# Designing a minibinder against a DKNYY family protein

The target was a DKNYY family protein from Leeuwenhoekiella.

Target sequence: MPSRILFLFFVLFSITSNAQRVKYHFDIEGKEIKRKEFDKLWRNRDSAYSRWDYETKDSSRVARLIPQYQQGVVNRNDLKEYLEKVTNKKFADSTIFFISYTYVNDLCSRYSTNNYTKEVIDQWKNLTDARKASIEENYPDIVRLDFFEPGIKLQNTPSDGTEYYYSDKENLLREIIFRNPAFCGSRALIKPNGQTVVYNGESISTQVVQLIENKNWNLFFPEE

Starting binder sequence: MSKAKKTRYRMGDAILTVNRKIRTLTIRKPDGVVVKLAFASEEQIEAFLEKLSKKFPLEVIEEE

Co-folded model of the target and the binder:
Amino acid sequence: MPSRILFLFFVLFSITSNAQRVKYHFDIEGKEIKRKEFDKLWRNRDSAYSRWDYETKDSSRVARLIPQYQQGVVNRNDLKEYLEKVTNKKFADSTIFFISYTYVNDLCSRYSTNNYTKEVIDQWKNLTDARKASIEENYPDIVRLDFFEPGIKLQNTPSDGTEYYYSDKENLLREIIFRNPAFCGSRALIKPNGQTVVYNGESISTQVVQLIENKNWNLFFPEE
Amino acid sequence: MSKAKKTRYRMGDAILTVNRKIRTLTIRKPDGVVVKLAFASEEQIEAFLEKLSKKFPLEVIEEE
Repeated sequence: MPSRILFLFFVLFSITSNAQRVKYHFDIEGKEIKRKEFDKLWRNRDSAYSRWDYETKDSSRVARLIPQYQQGVVNRNDLKEYLEKVTNKKFADSTIFFISYTYVNDLCSRYSTNNYTKEVIDQWKNLTDARKASIEENYPDIVRLDFFEPGIKLQNTPSDGTEYYYSDKENLLREIIFRNPAFCGSRALIKPNGQTVVYNGESISTQVVQLIENKNWNLFFPEE
Repeated sequence: MSKAKKTRYRMGDAILTVNRKIRTLTIRKPDGVVVKLAFASEEQIEAFLEKLSKKFPLEVIEEE
């Protein structure tokens, strides 16, 4: 099979991701469980779990259950200040933030890379530019931003006014919102009143953003 | 306690499923929206159901 390194994206789906089997499985509390129990919990249609996969120093692959959804309330003013500082942009008090978050050592991508070159960023933006535009057109109060855990190098130009890929330089988002690393990242919706819903794991971003609609939001905050 | 292991409710046009064995609550809407919540205890599930029932009528449709 002729496999080219330049087509790492293509090979990622078929060969490399299947080379290592998950050796150890942990439940949401960090207790080791058998593979059958893990699969039952993770794949149960009633289940509210996602997963985080990581590699140990001896190259053993581990999978841990994490919650698929989280809700809570953040300090909106502190968050807005931080986002304005990192992005060098101003946001309205009425802005709803839709933040995509990428973790260090995520095994979802072919390389689990912590180095996003300009070429890779441009390729990803071929996909995400249209999704951002559609979301912000359909939800005019929403601003979509893509944040990356500090161990990830972004080779972009953050001062560009059209940029929306940023490093979580002070690790603030990781600590207060994205507290559970998730296979294929996480997404959060943050309302002006600080109410926050986090979705952990692989998703279609346009389906996650629909949670902002009151009929869905009230399922997370029913006493509102 | 011989509480049902799984209870399904109708909540408007949505189906809400409580699975007490694995401590989850799932809401499935006909438009494809799915919400899934995990809890540390059955007590937390019951507290959340109480909050929901104040806003949304719940009708039991199945118990296991």

All structures were predicted, and every outcome came from comparing those predictions rather than from measurement.

## The binder's third and fourth strands

The first candidate changed binder threonine 24 to histidine, lysine 36 to valine, alanine 38 to methionine and phenylalanine 56 to tyrosine. The starting design, which served as the reference (the best design so far), could not be placed reliably on the target, so its contacts were unknown. Computed binding went down. The placement stayed uncertain, and no single mutation could be blamed.

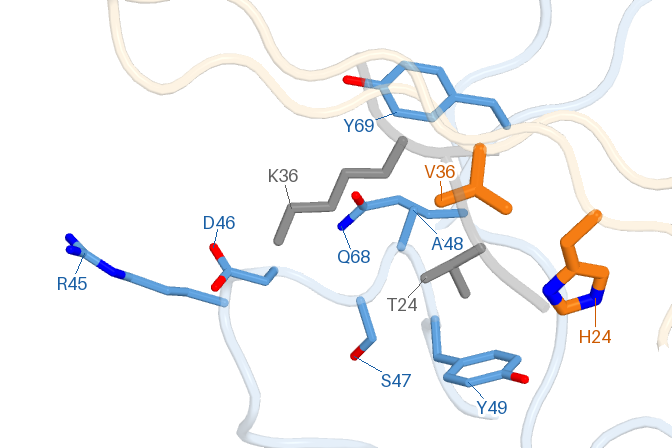
Binder lysine 36 to valine and threonine 24 to histidine are shown near target Asp46, Ala48 and Tyr69, with old side chains gray, new ones orange and target residues blue. Each close-up shows one of several predicted models, with close polar atoms joined by dashes; the description keeps to bonds found in a majority of the models.

The next candidate changed only lysine 36 to tyrosine, trading a flexible cation on the fourth strand for an aromatic ring. The result was a predicted loss, with no dependable contacts to explain it.

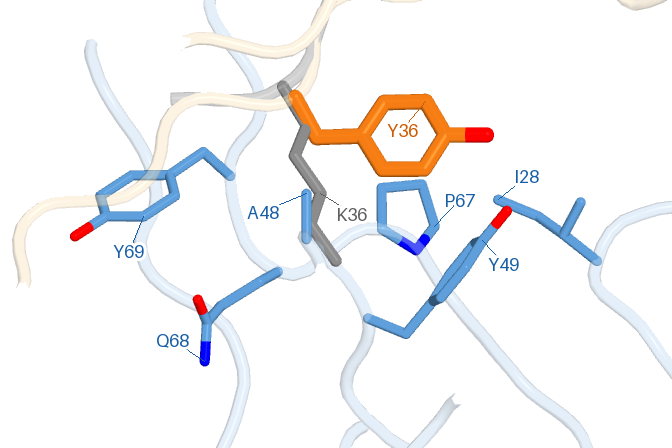
Binder lysine 36 to tyrosine appears near target Ala48, Tyr49 and Tyr69, with the old binder overlaid on the new pose.

On the third strand, threonine 24 to glutamate replaced a short polar side chain with a longer, acidic one. Computed binding fell, and the pose remained unresolved. Threonine branches close to the backbone, which suits strands, so its removal may have carried a cost.

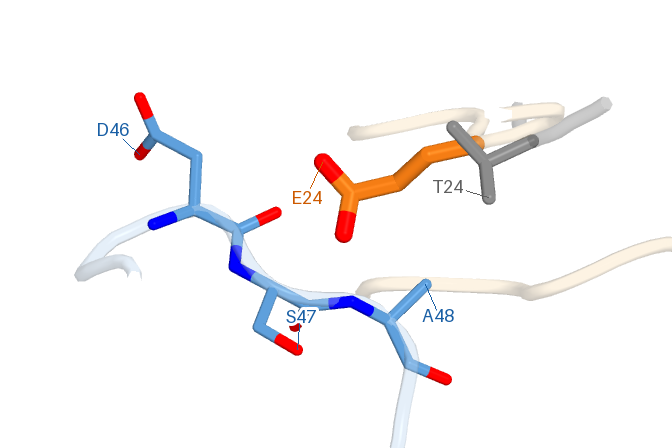
Binder threonine 24 to glutamate is shown beside target Asp46, Ser47 and Ala48.

Lysine 36 to phenylalanine introduced a ring without tyrosine's hydroxyl. This too gave a predicted loss and no settled pose. The hydroxyl alone was therefore unlikely to explain the tyrosine result.

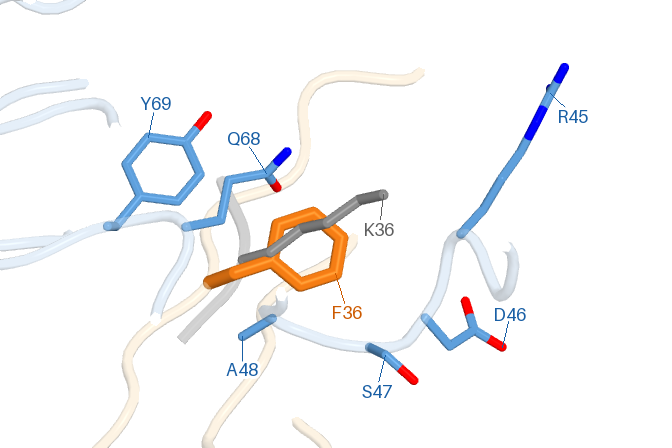
Binder lysine 36 to phenylalanine is drawn with target Asp46, Ala48 and Tyr69.

Threonine 24 to methionine offered a flexible, uncharged side chain. Computed binding dropped, again without a trustworthy placement. Since methionine and glutamate both lost, length or the missing branch seemed a likelier cause than charge alone.

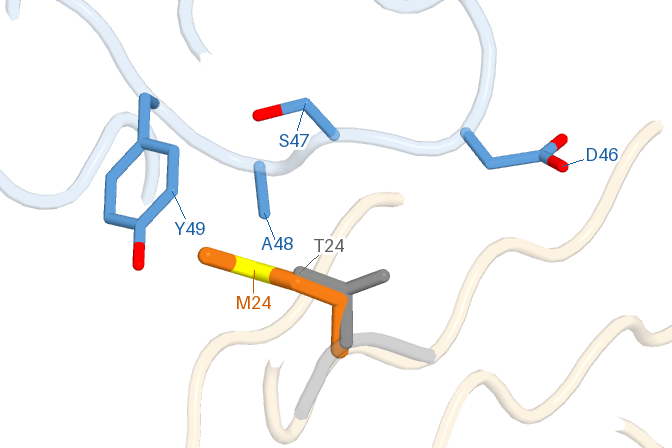
Binder threonine 24 to methionine appears beside target Asp46, Ala48 and Tyr49.

## The binder's helix and the strands

One candidate combined threonine 24 to glutamate and valine 35 to phenylalanine in the strands, lysine 55 to asparagine in the helix, and phenylalanine 56 to asparagine just beyond it. A predicted loss followed, with contacts still undefined. The glutamate had already lost alone, and its companions did not rescue it.

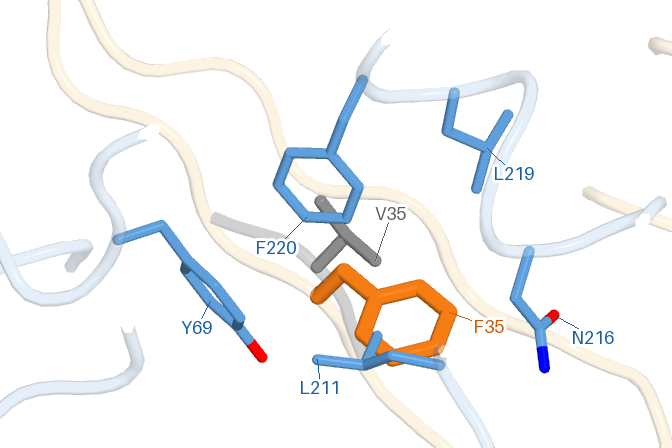
Binder valine 35 to phenylalanine is shown among target Tyr69, Leu211, Leu219 and Phe220.

In the helix, phenylalanine 48 to methionine kept the position hydrophobic but removed its ring. Computed binding declined, for reasons the uncertain structure could not reveal.

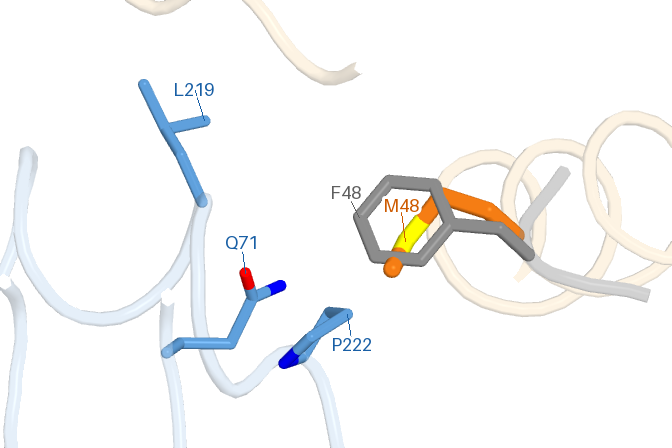
Binder phenylalanine 48 to methionine is drawn near target Gln71, Leu219 and Pro222.

Leucine 37 to proline altered the backbone of the fourth strand. It brought a predicted loss and no reliable pose. Proline lacks a backbone hydrogen bond donor and may have disturbed the sheet.

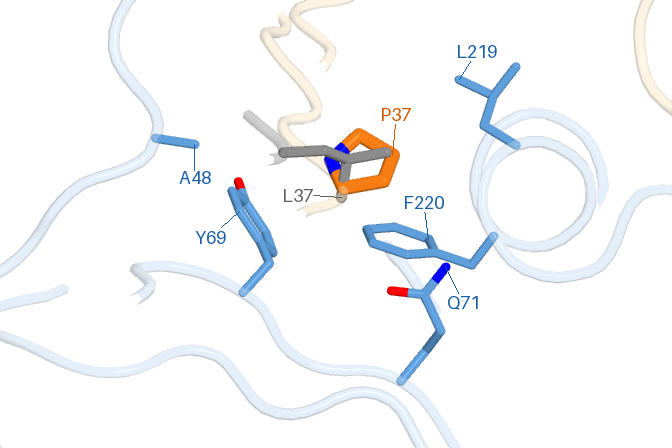
Binder leucine 37 to proline appears near target Tyr69, Gln71 and Phe220.

On the same strand, valine 35 to tryptophan greatly enlarged a hydrophobic side chain. Computed binding went down. With the binder still unplaced, crowding was only a possible explanation.

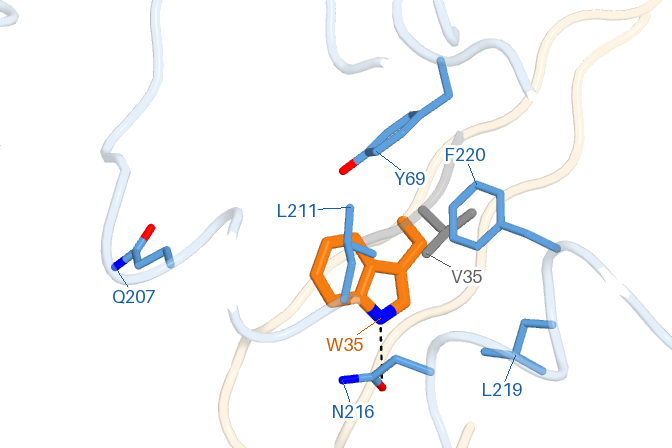
Binder valine 35 to tryptophan is shown with target Tyr69, Leu211 and Phe220.

Phenylalanine 48 to glutamine put a neutral amide in the helix. Computed binding was essentially unchanged, and the reference stayed. The pose remained doubtful, but the ring appeared dispensable.

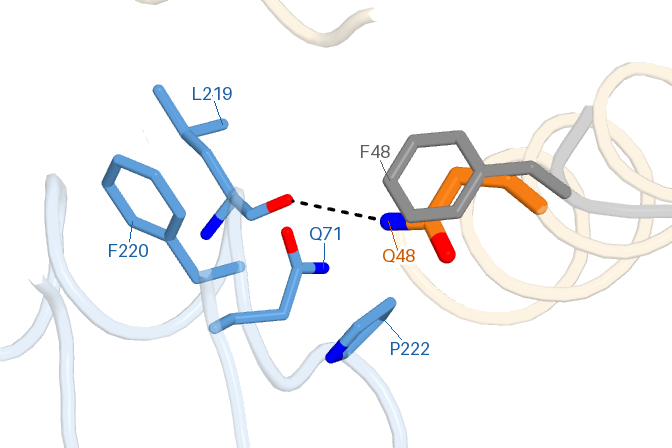
Binder phenylalanine 48 to glutamine is drawn beside target Leu219, Phe220 and Pro222.

Another candidate joined arginine 28 to leucine, valine 34 to leucine, phenylalanine 48 to arginine and phenylalanine 56 to tyrosine. Together they produced a predicted loss, with no credible contacts to separate their effects.

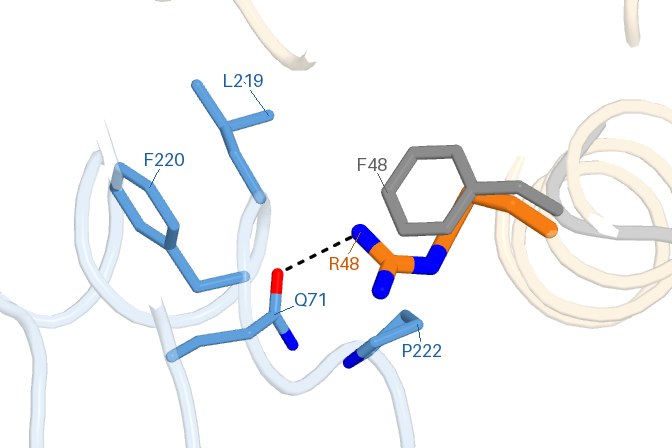
Binder phenylalanine 48 to arginine appears beside target Gln71, Phe220 and Pro222.

## The binder's sheet and the target's loops

Lysine 6 to arginine kept a positive charge on the binder's first strand, where the lysine had no assignable partner. Computed binding rose sharply, and this candidate became the reference. The binder now had a defined pose, in which its Arg6 lay against target Asp46 and formed a salt bridge with it, despite the nearby positive charge of target Arg45. Arginine's broad guanidinium group can grip a carboxylate through two hydrogen bonds, which may explain why so conservative a mutation mattered so much.

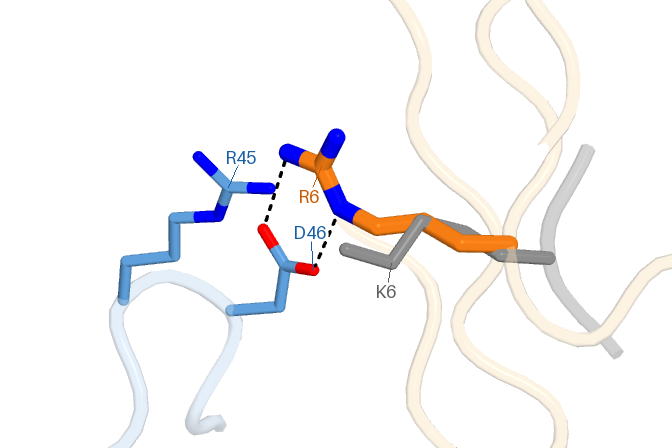
Binder lysine 6 to arginine is shown with target Arg45 and Asp46.

Next came arginine 23 to glycine, lysine 29 to alanine, leucine 37 to glutamate and phenylalanine 56 to tyrosine. Binder Arg23 had no consistent partner, whereas Lys29 hydrogen bonded to target Asn216 and the backbone of Lys215. Binder Leu37 and Phe56 rested on target Phe220 and Leu219, respectively. The predicted loss was large, and the pose became uncertain again. Removing hydrogen bonds and putting a charge against a hydrophobic surface were plausible causes, though neither was tested alone.

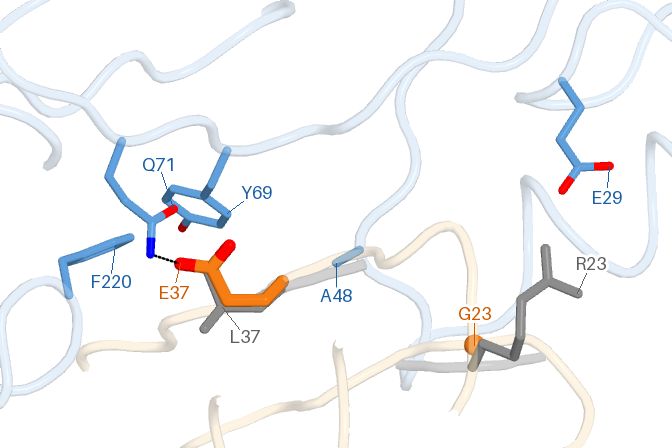
Binder leucine 37 to glutamate and arginine 23 to glycine are drawn with target Glu29, Tyr69 and Phe220.

Alanine 38 to histidine enlarged a fourth-strand residue that touched target Tyr49. A large predicted gain made this the new reference. The histidine kept that contact and also reached target Ile28, suggesting that its ring covered surface a methyl group could not. Elsewhere, binder Arg23 gained a salt bridge with target Glu29, and binder Arg6 settled against target Arg45. Binder Ile22 lost its contact with target Leu41 and its backbone hydrogen bond to target Tyr49, which binder Thr24 also left. Part of the gain may thus have come from a wider rearrangement.

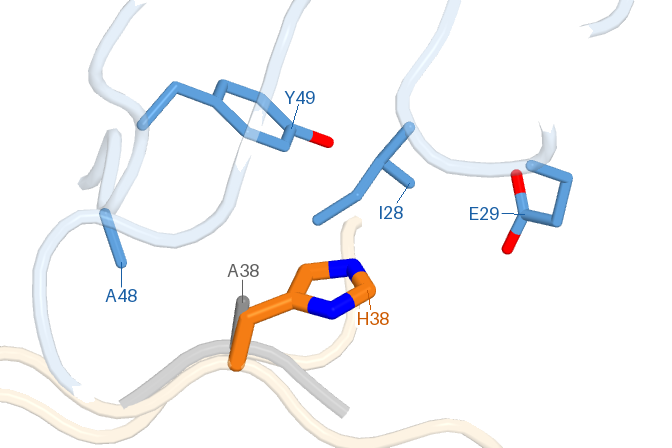
Binder alanine 38 to histidine appears among target Ile28, Glu29 and Tyr49.

## The target's C-terminal helix and tail

Phenylalanine 48 to glutamine returned, now in a reference where the ring leaned on target Pro222. Computed binding held about level, and the mutation was not kept. The glutamine hydrogen bonded to the backbone of target Phe220, while binder Lys55 picked up a contact with Pro222. These additions apparently just offset the lost ring.

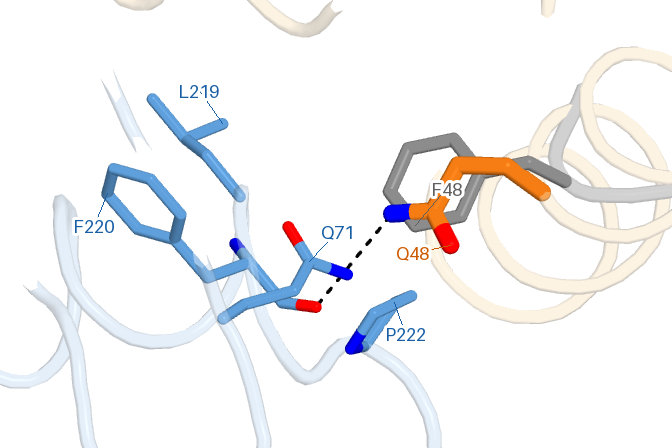
Binder phenylalanine 48 to glutamine is shown near target Leu219, Phe220 and Pro222.

The following candidate combined phenylalanine 48 to glutamine with threonine 26 to valine, valine 33 to leucine and isoleucine 45 to leucine. Besides the ring's contact with target Pro222, binder Thr26 grazed target Asp46 and binder Val33 touched target Asn216, while Ile45 had no lasting partner. Computed binding went up, and all four mutations entered the reference.

Binder Val26 now sat against target Asp46, and binder Leu33 reached target Leu211 as well as Asn216. Binder Gln48 hydrogen bonded to the backbones of target Leu219 and Phe220, while binder Leu45 remained unengaged. Binder Leu37, Leu52 and Lys55 gained contacts with target Tyr69, Leu219 and Pro222, respectively, as binder Val35 left Leu219 and binder Lys36 left Tyr69. Because glutamine alone had been neutral, the gain probably needed at least one companion, perhaps through closer packing along the strands.

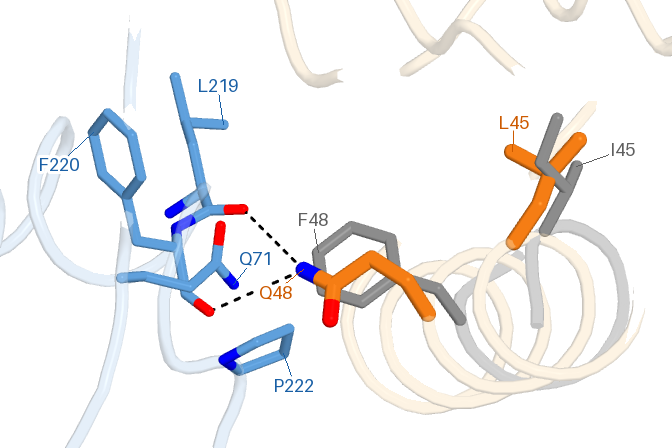
Binder phenylalanine 48 to glutamine and isoleucine 45 to leucine are drawn with target Leu219, Phe220 and Pro222.

## Around target Asp46

A further candidate changed arginine 6 to serine, isoleucine 22 to alanine, valine 26 to phenylalanine and lysine 51 to alanine. The first three binder residues all touched target Asp46, with the arginine also meeting target Arg45 and the isoleucine target Asn44. Binder Lys51 lay on target Pro222. Computed binding fell steeply, so the reference stood.

Binder Ser6 made no stable contact, Ala22 only brushed target Tyr49, and binder Asn19 and Thr24 lost their hydrogen bonds to target Asp46. Binder Ala51 still touched Pro222. New contacts did not compensate: binder Phe26 spread over target Asp46, Ser47 and Ala48, binder Lys36 met the first two, and binder Arg28 formed its own salt bridge with Asp46. Losing Arg6 was a likely contributor, given its earlier effect, but the other mutations could have shared the blame.

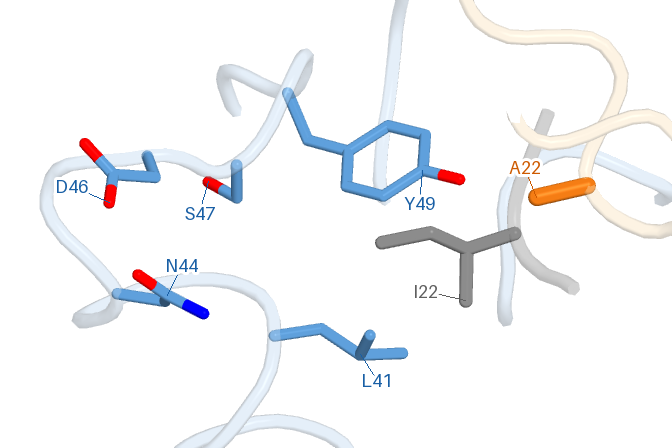
Binder isoleucine 22 to alanine appears near target Asn44, Asp46 and Tyr49.

## The whole interface

The best design carried Arg6, Val26, Leu33, His38, Leu45 and Gln48. It showed a large predicted gain over the start and a confidently modelled interface.

Final binder sequence: MSKAKRTRYRMGDAILTVNRKIRTLVIRKPDGLVVKLHFASEEQLEAQLEKLSKKFPLEVIEEE

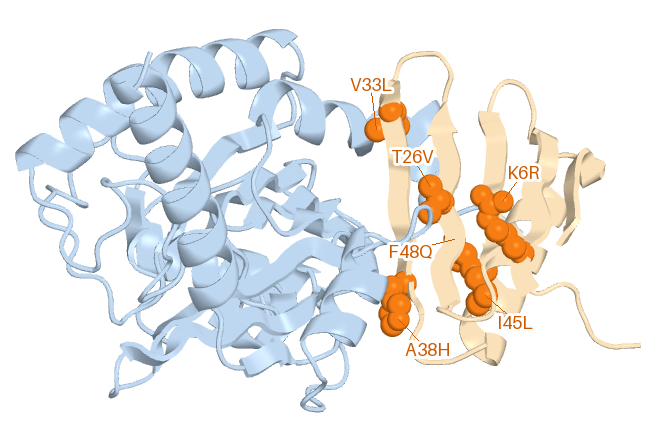
The final complex shows the target in pale blue and the binder in pale orange, with mutated side chains as orange spheres.

The predictions most clearly favored two binder residues: arginine at position 6, paired with target Asp46, and histidine at 38, against target Ile28 and Tyr49. Short polar binder residues at 19 and 24 added hydrogen bonds to Asp46, while binder Arg23 and Glu64 complemented target Glu29 and Arg45. Across target Leu211, Leu219 and Phe220, the favored design laid hydrophobic side chains from positions 27, 33, 35, 37, 52 and 56, flanked by hydrogen bonds from its Lys29 and Gln48. The glutamine was part of a gain only in combination.

The predictions disfavored the combinations that shortened binder positions 6 and 22, or that put a charge at 37 while trimming 29. More tentatively, because those poses were uncertain, they also argued against long side chains at 24, aromatic rings at 35 or 36, and proline at 37.